# An antibody Fv against a putative homing endonuclease

The starting design is an antibody Fv set against a putative homing endonuclease from Candidatus Woesebacteria bacterium RBG_13_36_22.

Target: MKIDRAKVYDKYGGHCAYCGVIITIKQMQVDHLWPLCLSYRLPEVNLNRSENLMPSCRKCNNHKHRMQLEMWRSELALQVTRLRKNTQFDRALRFGQVKITECRIVFYFESVIGV

Starting design: VH: EVQLVQSGAEVKKPGASVKVSCKASGYTFTNNNVYWVRQAPGQGLEWIGEIHENLGNTNFNEKFKSRATLTVDTSTSTAYLELSSLRSEDTAVYYCARFVEYQYWGQGTLVTVSS VL: DIQMTQSPSSLSASVGDRVTITCKASQNVNTVVAWFQQKPGKAPKGLIRSTDTLLSGVPSRFSGSGSGTDFTLTISSLQPEDFATYYCQQRYNRLWTFGQGTKVEIK

The predicted pose of the binder on its target:
Amino acid sequence: MKIDRAKVYDKYGGHCAYCGVIITIKQMQVDHLWPLCLSYRLPEVNLNRSENLMPSCRKCNNHKHRMQLEMWRSELALQVTRLRKNTQFDRALRFGQVKITECRIVFYFESVIGV
Amino acid sequence: EVQLVQSGAEVKKPGASVKVSCKASGYTFTNNNVYWVRQAPGQGLEWIGEIHENLGNTNFNEKFKSRATLTVDTSTSTAYLELSSLRSEDTAVYYCARFVEYQYWGQGTLVTVSS
Amino acid sequence: DIQMTQSPSSLSASVGDRVTITCKASQNVNTVVAWFQQKPGKAPKGLIRSTDTLLSGVPSRFSGSGSGTDFTLTISSLQPEDFATYYCQQRYNRLWTFGQGTKVEIK
């Protein structure tokens, strides 16, 4: 089944499904919410169905790569912890140039209604 | 219940500026976009631009780029459209809307520009 | 700029009639076209995205078709609540544009 890029693009109105940044159809990457590499483990599931196809910006697509969504959410949640090991970042915290906000990672598609 | 509540009607002279507010009720700003559309009396709809609720990314109709400013105040869940150098042809009802499905529109703000 | 031209600009119809509204884009917009309904004094309401995908809560009597430059909104059996102005919108490029509108009136 061929992927209809225009329908994927319009799914979230030309926004990245994950971070919500505005993209063009040419900039869009089509991401599989369930990675295609799982297709032989799920033979009765068509992973190219529109429900599994997500419009993505390049940055989100590159970072998520082939990770399952919850694995990627966990990776994103660790970013600040990893940054605190960097001496320059720690110094910026100590001198009040940066403030840390603890929050749950919520993707754009999870916060919108009607898809 | 999700609502977008806009500021009241305005009467302005040519050359002035107007700032229309759009406050979210029943939800807080997240990874969504706020859209701005206007409608001159007896005429059709005209897209002005959009702004991301958290990231502040903007995209504008070229017609308005030099005169329009879109901002958000995440602490009050309020988006703003400011239009400068007003002309009589800017007389219109100005709407804000959420991106997905366009089901959530503000009630509209009439801006009248007359000498 | 991509222009969206609707026809007719207005039409008169009776309850139960089949109504067809067309929208022509000045450039290829693939299938990235939406349709909106607006009643007097009210904000617009989305009906269809991606040419033929009905939005949540929209009655099945509404349908859309087309691709490239020519698009159609069809109401299979007009109801009293369907008397309104209808707009198409292209969303293919980042300079989104609406058609000029088609007013559907009581005959």

Numbering is sequential along each chain. Binder residues are marked VH or VL, and unmarked residues are the target's. VL lies along the helix carrying Ala6, Lys7 and Asp10, while VH covers His15, the Cys19–Ile22 loop and the stretch from Val106 to Val112.

All structures and binding outcomes here are computer predictions, not measurements. Each variant is compared with the parent sequence, the best design so far.

## The VH loops and the VL contact face

Problem: VH His52 hydrogen-bonds to the Cys19 backbone and touches Gly20, while VH Asn54 and VH Glu101 have no steady contacts. What do VH H52F, N54R and E101P do?

Solution: The variant is predicted to bind better and becomes the parent sequence. VH Phe52 lies against Cys19, Gly20 and Tyr108, VH Arg54 bonds to the Val106 backbone, and VH Pro101 meets Val112. Added nonpolar contact may help, though no single substitution can be credited.

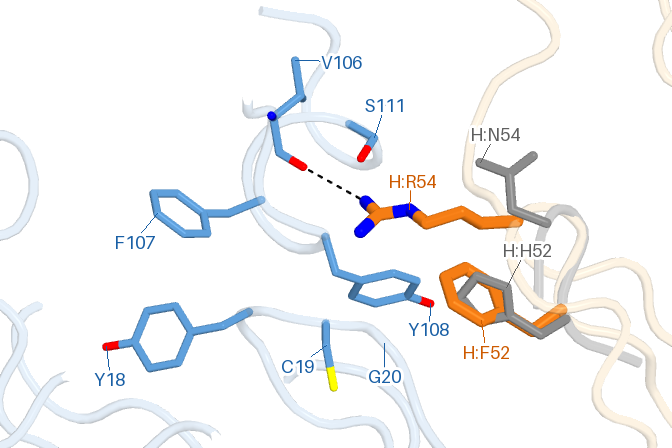
VH H52F and N54R near Cys19, Gly20, Val106 and Tyr108, with old side chains gray, new ones orange and target residues blue. Each close-up shows one of several predicted models, with close polar atoms joined by dashes; the text goes by what most predictions agree on, which may be fewer bonds.

Problem: VL Arg91 forms a salt bridge with Asp10. How does VL R91Y fare?

Solution: It is predicted to bind far more weakly, and no reliable complex emerges. Tyrosine cannot supply the positive charge that probably suits Asp10.

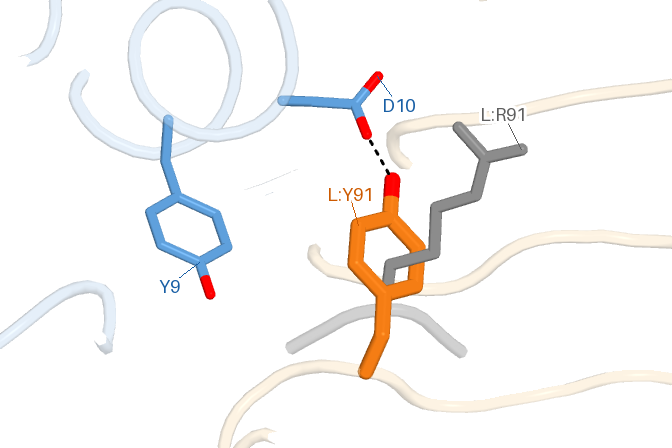
VL R91Y beside Tyr9 and Asp10.

Problem: VH Phe52 touches Cys19, Gly20 and Tyr108, VL Tyr92 touches Ile25, and VL Arg94 touches Ile22 and Thr24. VH Tyr27 has no steady partner. What follows from VH Y27M and F52L with VL Y92R and R94N?

Solution: They are predicted to impair binding severely. The placement is uncertain, and with three contacting side chains replaced, the cause is too.

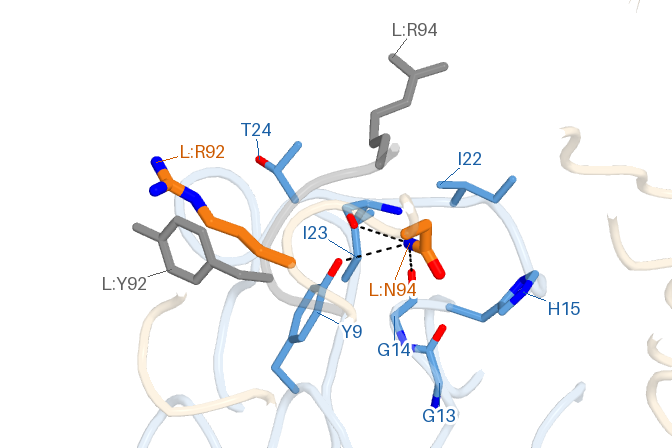
VL R94N and Y92R near Tyr9, Ile22 and Thr24.

Problem: VL Tyr92 rests on Ile25. What does VL Y92D do alone?

Solution: Predicted binding is much worse, with no dependable pose. A short, charged side chain is probably a poor partner for nonpolar Ile25.

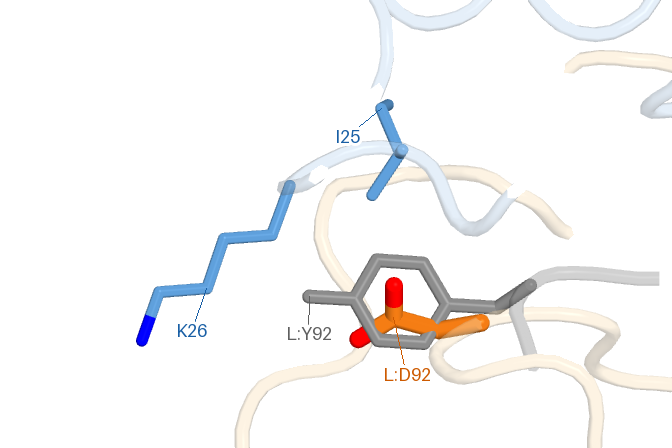
VL Y92D beside Ile25 and Lys26.

Problem: VL Ser50 hydrogen-bonds to Asp10 and makes backbone hydrogen bonds with Lys7 and Asp10. What is the effect of VL S50D?

Solution: It is predicted to diminish binding sharply. The docking is unresolved, but a carboxylate in place of the hydroxyl would likely repel Asp10.

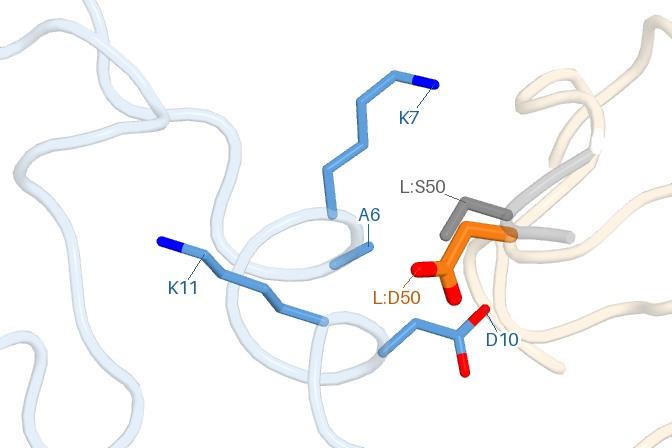
VL S50D, overlaid on the parent pose, near Lys7 and Asp10.

## Around His15 and Asp10

Problem: VH Glu50 hydrogen-bonds to His15 and leans on Ile22. What happens with VH E50F?

Solution: The variant is predicted to bind worse and lacks a trustworthy pose. Phenylalanine might suit Ile22, but it cannot keep the bond to His15.

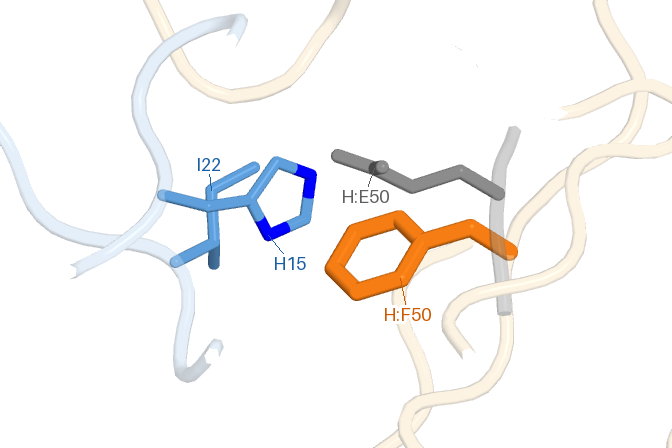
VH E50F beside His15 and Ile22.

Problem: VH Tyr35 now bonds to His15, VH Arg54 bonds to the Val106 backbone, and VH Pro101 touches Val112. What of VH Y35F, R54F and P101V?

Solution: They are predicted to impair binding, leaving the pose unclear. Losing two hydrogen-bonding side chains is one plausible reason.

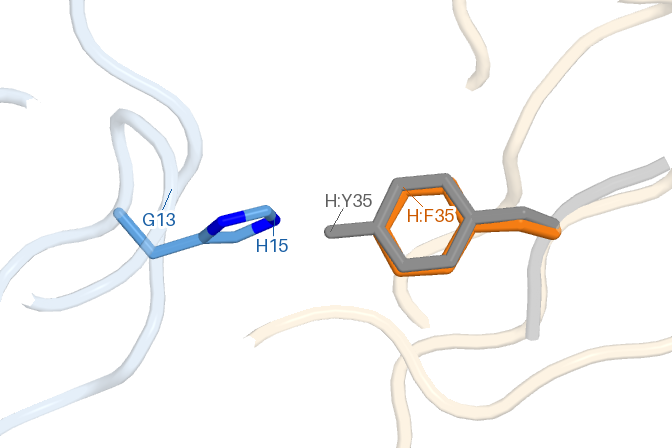
VH Y35F near Gly13 and His15.

Problem: VH Thr30 grazes Ser111, while VL Asp52 and VL Arg91 form salt bridges with Lys7 and Asp10, respectively. How do VH T30S, VL D52W and VL R91K fare?

Solution: The variant is predicted to bind far worse, without a settled pose. Tryptophan cannot pair its charge with Lys7, having none, and lysine may not reproduce arginine's geometry. Either could matter.

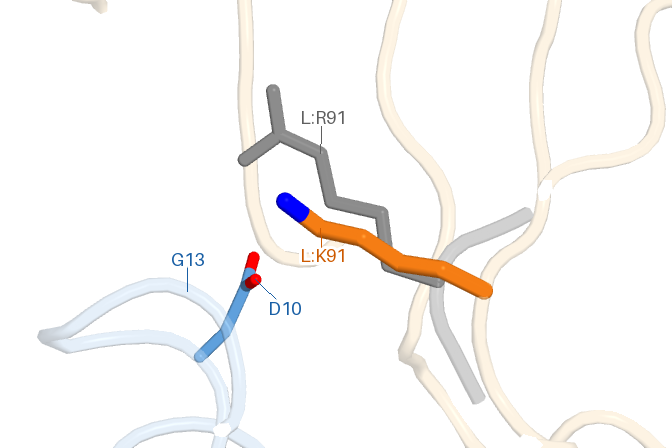
VL R91K, overlaid on the parent pose, near Asp10 and Gly13.

Problem: VH Asn33 hydrogen-bonds to His15 and Tyr108 and rests against His15. What does VH N33H do?

Solution: It is predicted to improve binding and is carried forward. VH His33 keeps both bonds and now presses against Tyr108 too. Its ring probably fills more space while preserving the polar pairing.

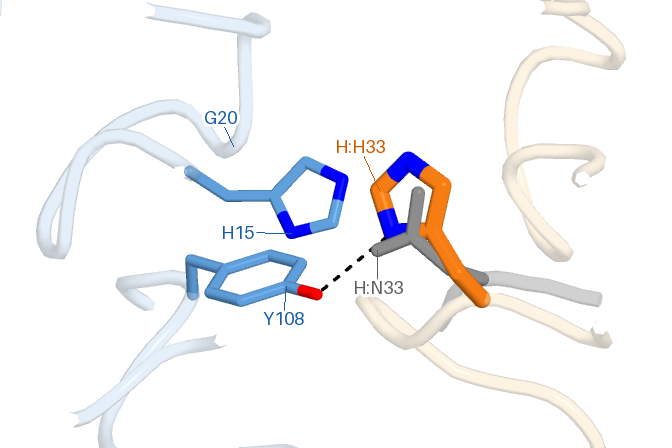
VH N33H among His15, Gly20 and Tyr108.

Problem: VH Asn32 skims Tyr108 and Val112, and VH Phe52 covers Gly20 and Tyr108. VL Ser50 bonds to Asp10, and VL Arg94 to Tyr9 and the Gly13–Gly14 backbone. What follows from VH N32I and F52N with VL S50H and R94F?

Solution: Predicted binding falls steeply, and no convincing arrangement appears. Lost hydrogen bonds, lost aromatic contact or crowding at Asp10 could each contribute.

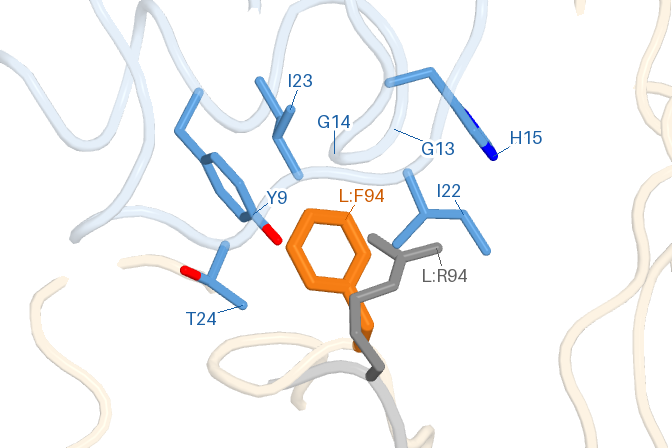
VL R94F, overlaid on the parent pose, near Tyr9, Gly13, Gly14 and Ile22.

## Tyr108 and the Lys7 helix

Problem: VH Asn31 bonds to the Val106 backbone, VH Glu50 to His15 and VL Thr53 to Lys7, while VL Asn30 touches Ala6. What do VH N31M and E50Q with VL N30L and T53W do?

Solution: They are predicted to diminish binding. VH Met31 touches Tyr108, VH Gln50 touches Ile22, and VL Leu30 only brushes Ala6 and Ile25. All three hydrogen bonds disappear, which likely outweighs the new packing.

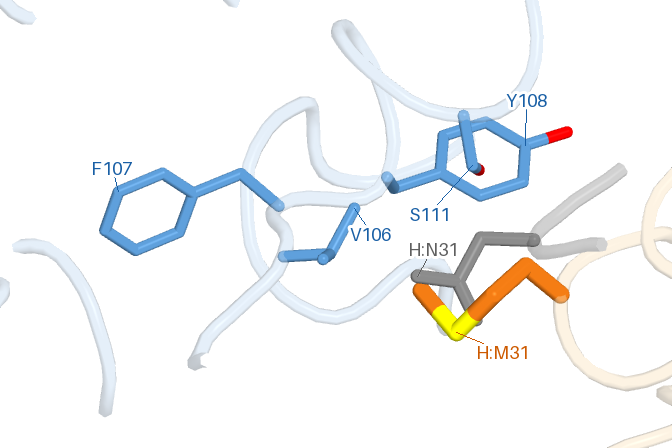
VH N31M near Val106, Tyr108 and Ser111.

Problem: VH His33 engages His15 and Tyr108, VH Phe52 covers Gly20 and Tyr108, VH Pro101 meets Val112 and Ile113, and VL Tyr92 meets Ile25. What happens with VH H33N, F52H and P101E plus VL Y92L?

Solution: The variant is predicted to bind much more weakly. VH Asn33 and VH His52 find backbone bonds but miss Tyr108, VH Glu101 only grazes Lys11, and VL Leu92 has no steady contact. Undoing three earlier VH substitutions probably costs useful packing.

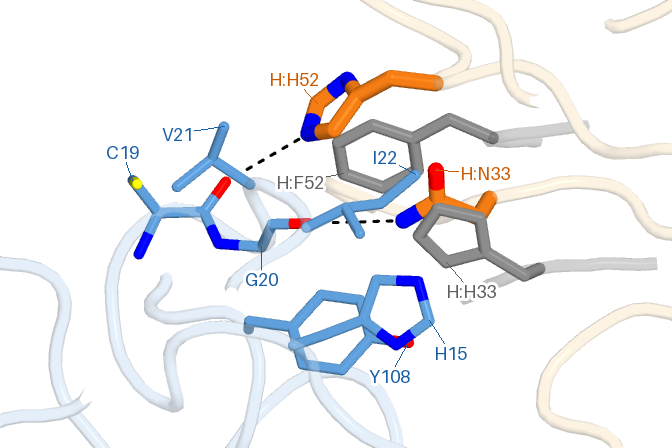
VH H33N and F52H near His15, Cys19, Gly20 and Tyr108.

Problem: VH His33 bonds to His15 and Tyr108, VH Val100 touches Tyr12, VL Arg49 skims the Lys7 helix, and VL Asp52 pairs with Lys7. What of VH H33D and V100Y with VL R49L and D52Y?

Solution: They are predicted to impair binding greatly, and the pose is indeterminate. Removing the histidine ring and the Lys7 salt bridge are both plausible causes.

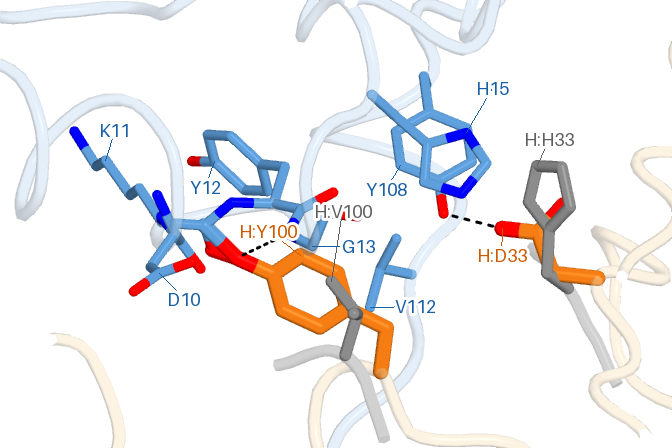
VH V100Y and H33D near Tyr12, His15 and Tyr108.

Problem: VL Thr31 grazes Asp4 and Ala6, and VL Tyr92 rests on Ile25. VH Leu55 and VL Leu95 have no steady contacts. How does VH L55N fare with VL T31V, Y92L and L95P?

Solution: The set is predicted to boost binding greatly and becomes the parent sequence. VL Val31 settles against Ala6 and Lys7. VL Leu92 touches Tyr9 and Ile25 and gains a backbone hydrogen bond with Tyr9, while VL Arg94 now bonds to His15. Since VL Y92L also appears in a weaker variant, context probably matters. VL Pro95 may shape the loop without touching the target.

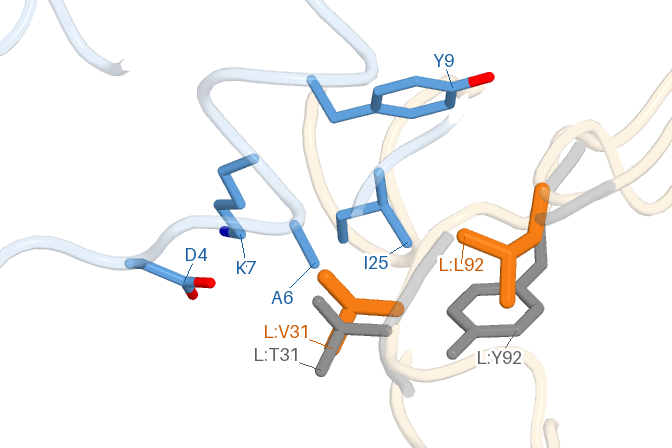
VL Y92L and T31V near Ala6, Lys7, Tyr9 and Ile25.

## CDR-H1 and the neighbouring loops

Problem: VH Asn32 brushes Tyr108, Ser111 and Val112, while VH Phe99 and VL Asn93 have no steady partners. What do VH N32T, VH F99I and VL N93D do?

Solution: Predicted binding is about the same, so the parent sequence stays. VH Thr32 nestles against Ser111 and Val112, but VH Glu50 loses Ile22. These small shifts may cancel.

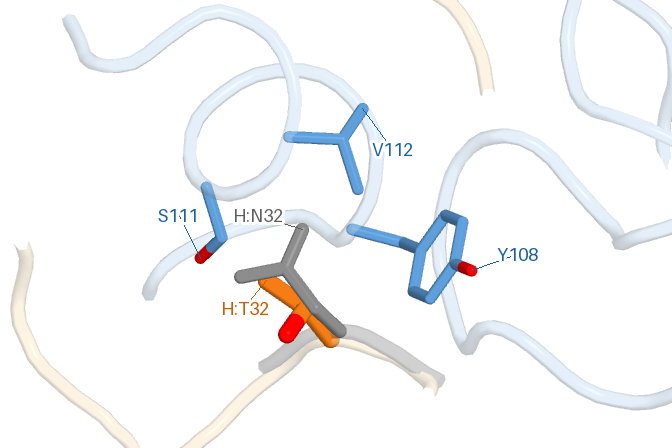
VH N32T near Tyr108, Ser111 and Val112.

Problem: VH Asn32 lightly touches Tyr108, Ser111 and Val112, and VH Tyr35 now only grazes His15. VL Asn30 meets Ala6, and VL Val32 meets Ala6 and Asp10. What follows from VH N32D and Y35F with VL N30F and V32L?

Solution: The variant is predicted to bind worse. VH Asp32 bonds to Tyr108 and VL Leu32 reaches Tyr9, but VL Leu92 loses Tyr9 and VH Pro101 loses Val112. The larger VL side chains may displace their neighbours.

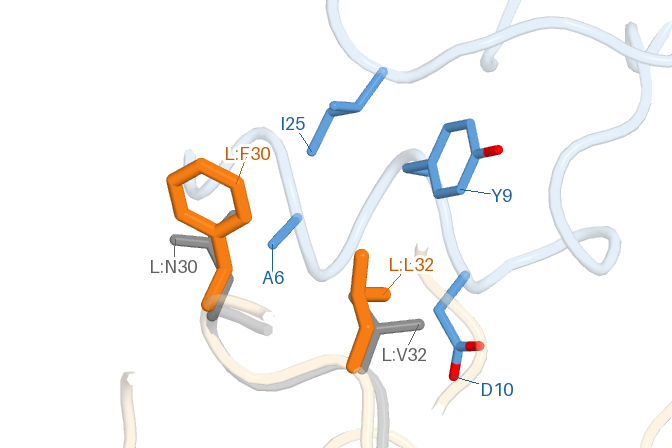
VL V32L and N30F near Ala6, Tyr9 and Asp10.

Problem: VH Phe52 covers Cys19, Gly20 and Tyr108, VH Arg98 skims Val112, and VL Trp96 lies on Gly13. What happens with VH F52A, VH R98L and VL W96L?

Solution: They are predicted to diminish binding markedly. VH Ala52 and VL Leu96 make no steady contact, and VH Leu98 only grazes Ile113. Removing two rings probably leaves gaps over the exposed glycines.

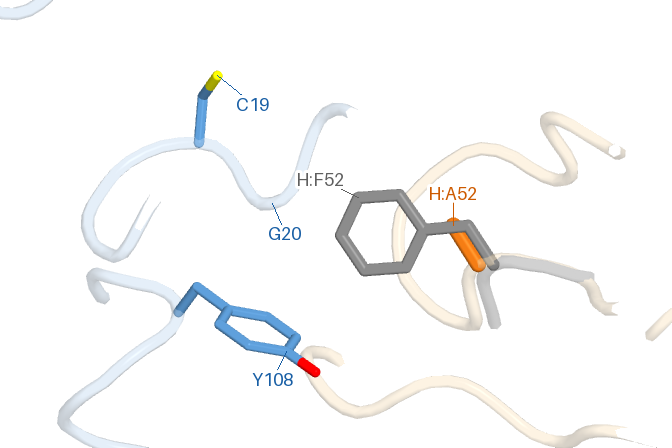
VH F52A near Cys19, Gly20 and Tyr108.

## What the target wants

The best design carries VH N33H, H52F, N54R, L55N and E101P with VL T31V, Y92L and L95P. It is predicted to bind far more tightly than the starting design.

Final design: VH: EVQLVQSGAEVKKPGASVKVSCKASGYTFTNNHVYWVRQAPGQGLEWIGEIFERNGNTNFNEKFKSRATLTVDTSTSTAYLELSSLRSEDTAVYYCARFVPYQYWGQGTLVTVSS VL: DIQMTQSPSSLSASVGDRVTITCKASQNVNVVVAWFQQKPGKAPKGLIRSTDTLLSGVPSRFSGSGSGTDFTLTISSLQPEDFATYYCQQRLNRPWTFGQGTKVEIK

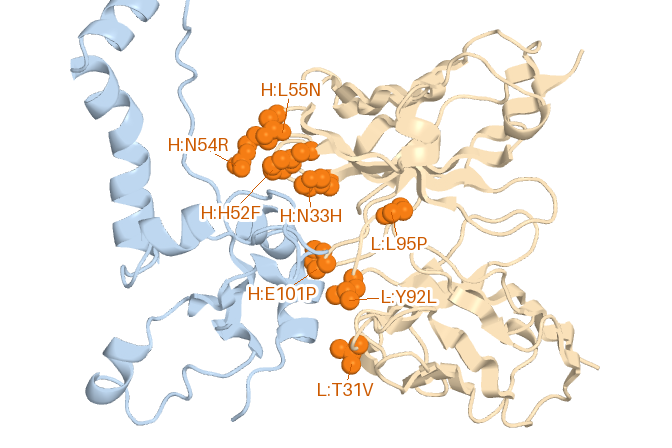
The final complex, with the target pale blue, the binder pale orange and side chains that differ from the start as orange spheres.

The predictions favor polar partners around His15: VH His33, which also engages Tyr108, and VH Glu50. On the Lys7 helix, they favor small VL Ser50 and positive VL Arg91, although the latter's salt bridge is not a steady contact in the final model. A nonpolar side chain at VL position 92 suits Ile25.

Evidence from combined substitutions is less direct. It favors rings at VH Phe52 and VL Trp96, compact nonpolar VL Val31, VL Val32 and VH Pro101, negative VL Asp52 opposite Lys7, and hydrogen-bond donors at VH Asn31, VH Arg54 and VL Arg94.

The predictions argue against placing acids beside Asp10 or Ile25, stripping away the rings, or trading established hydrogen bonds and salt bridges for hydrophobic bulk.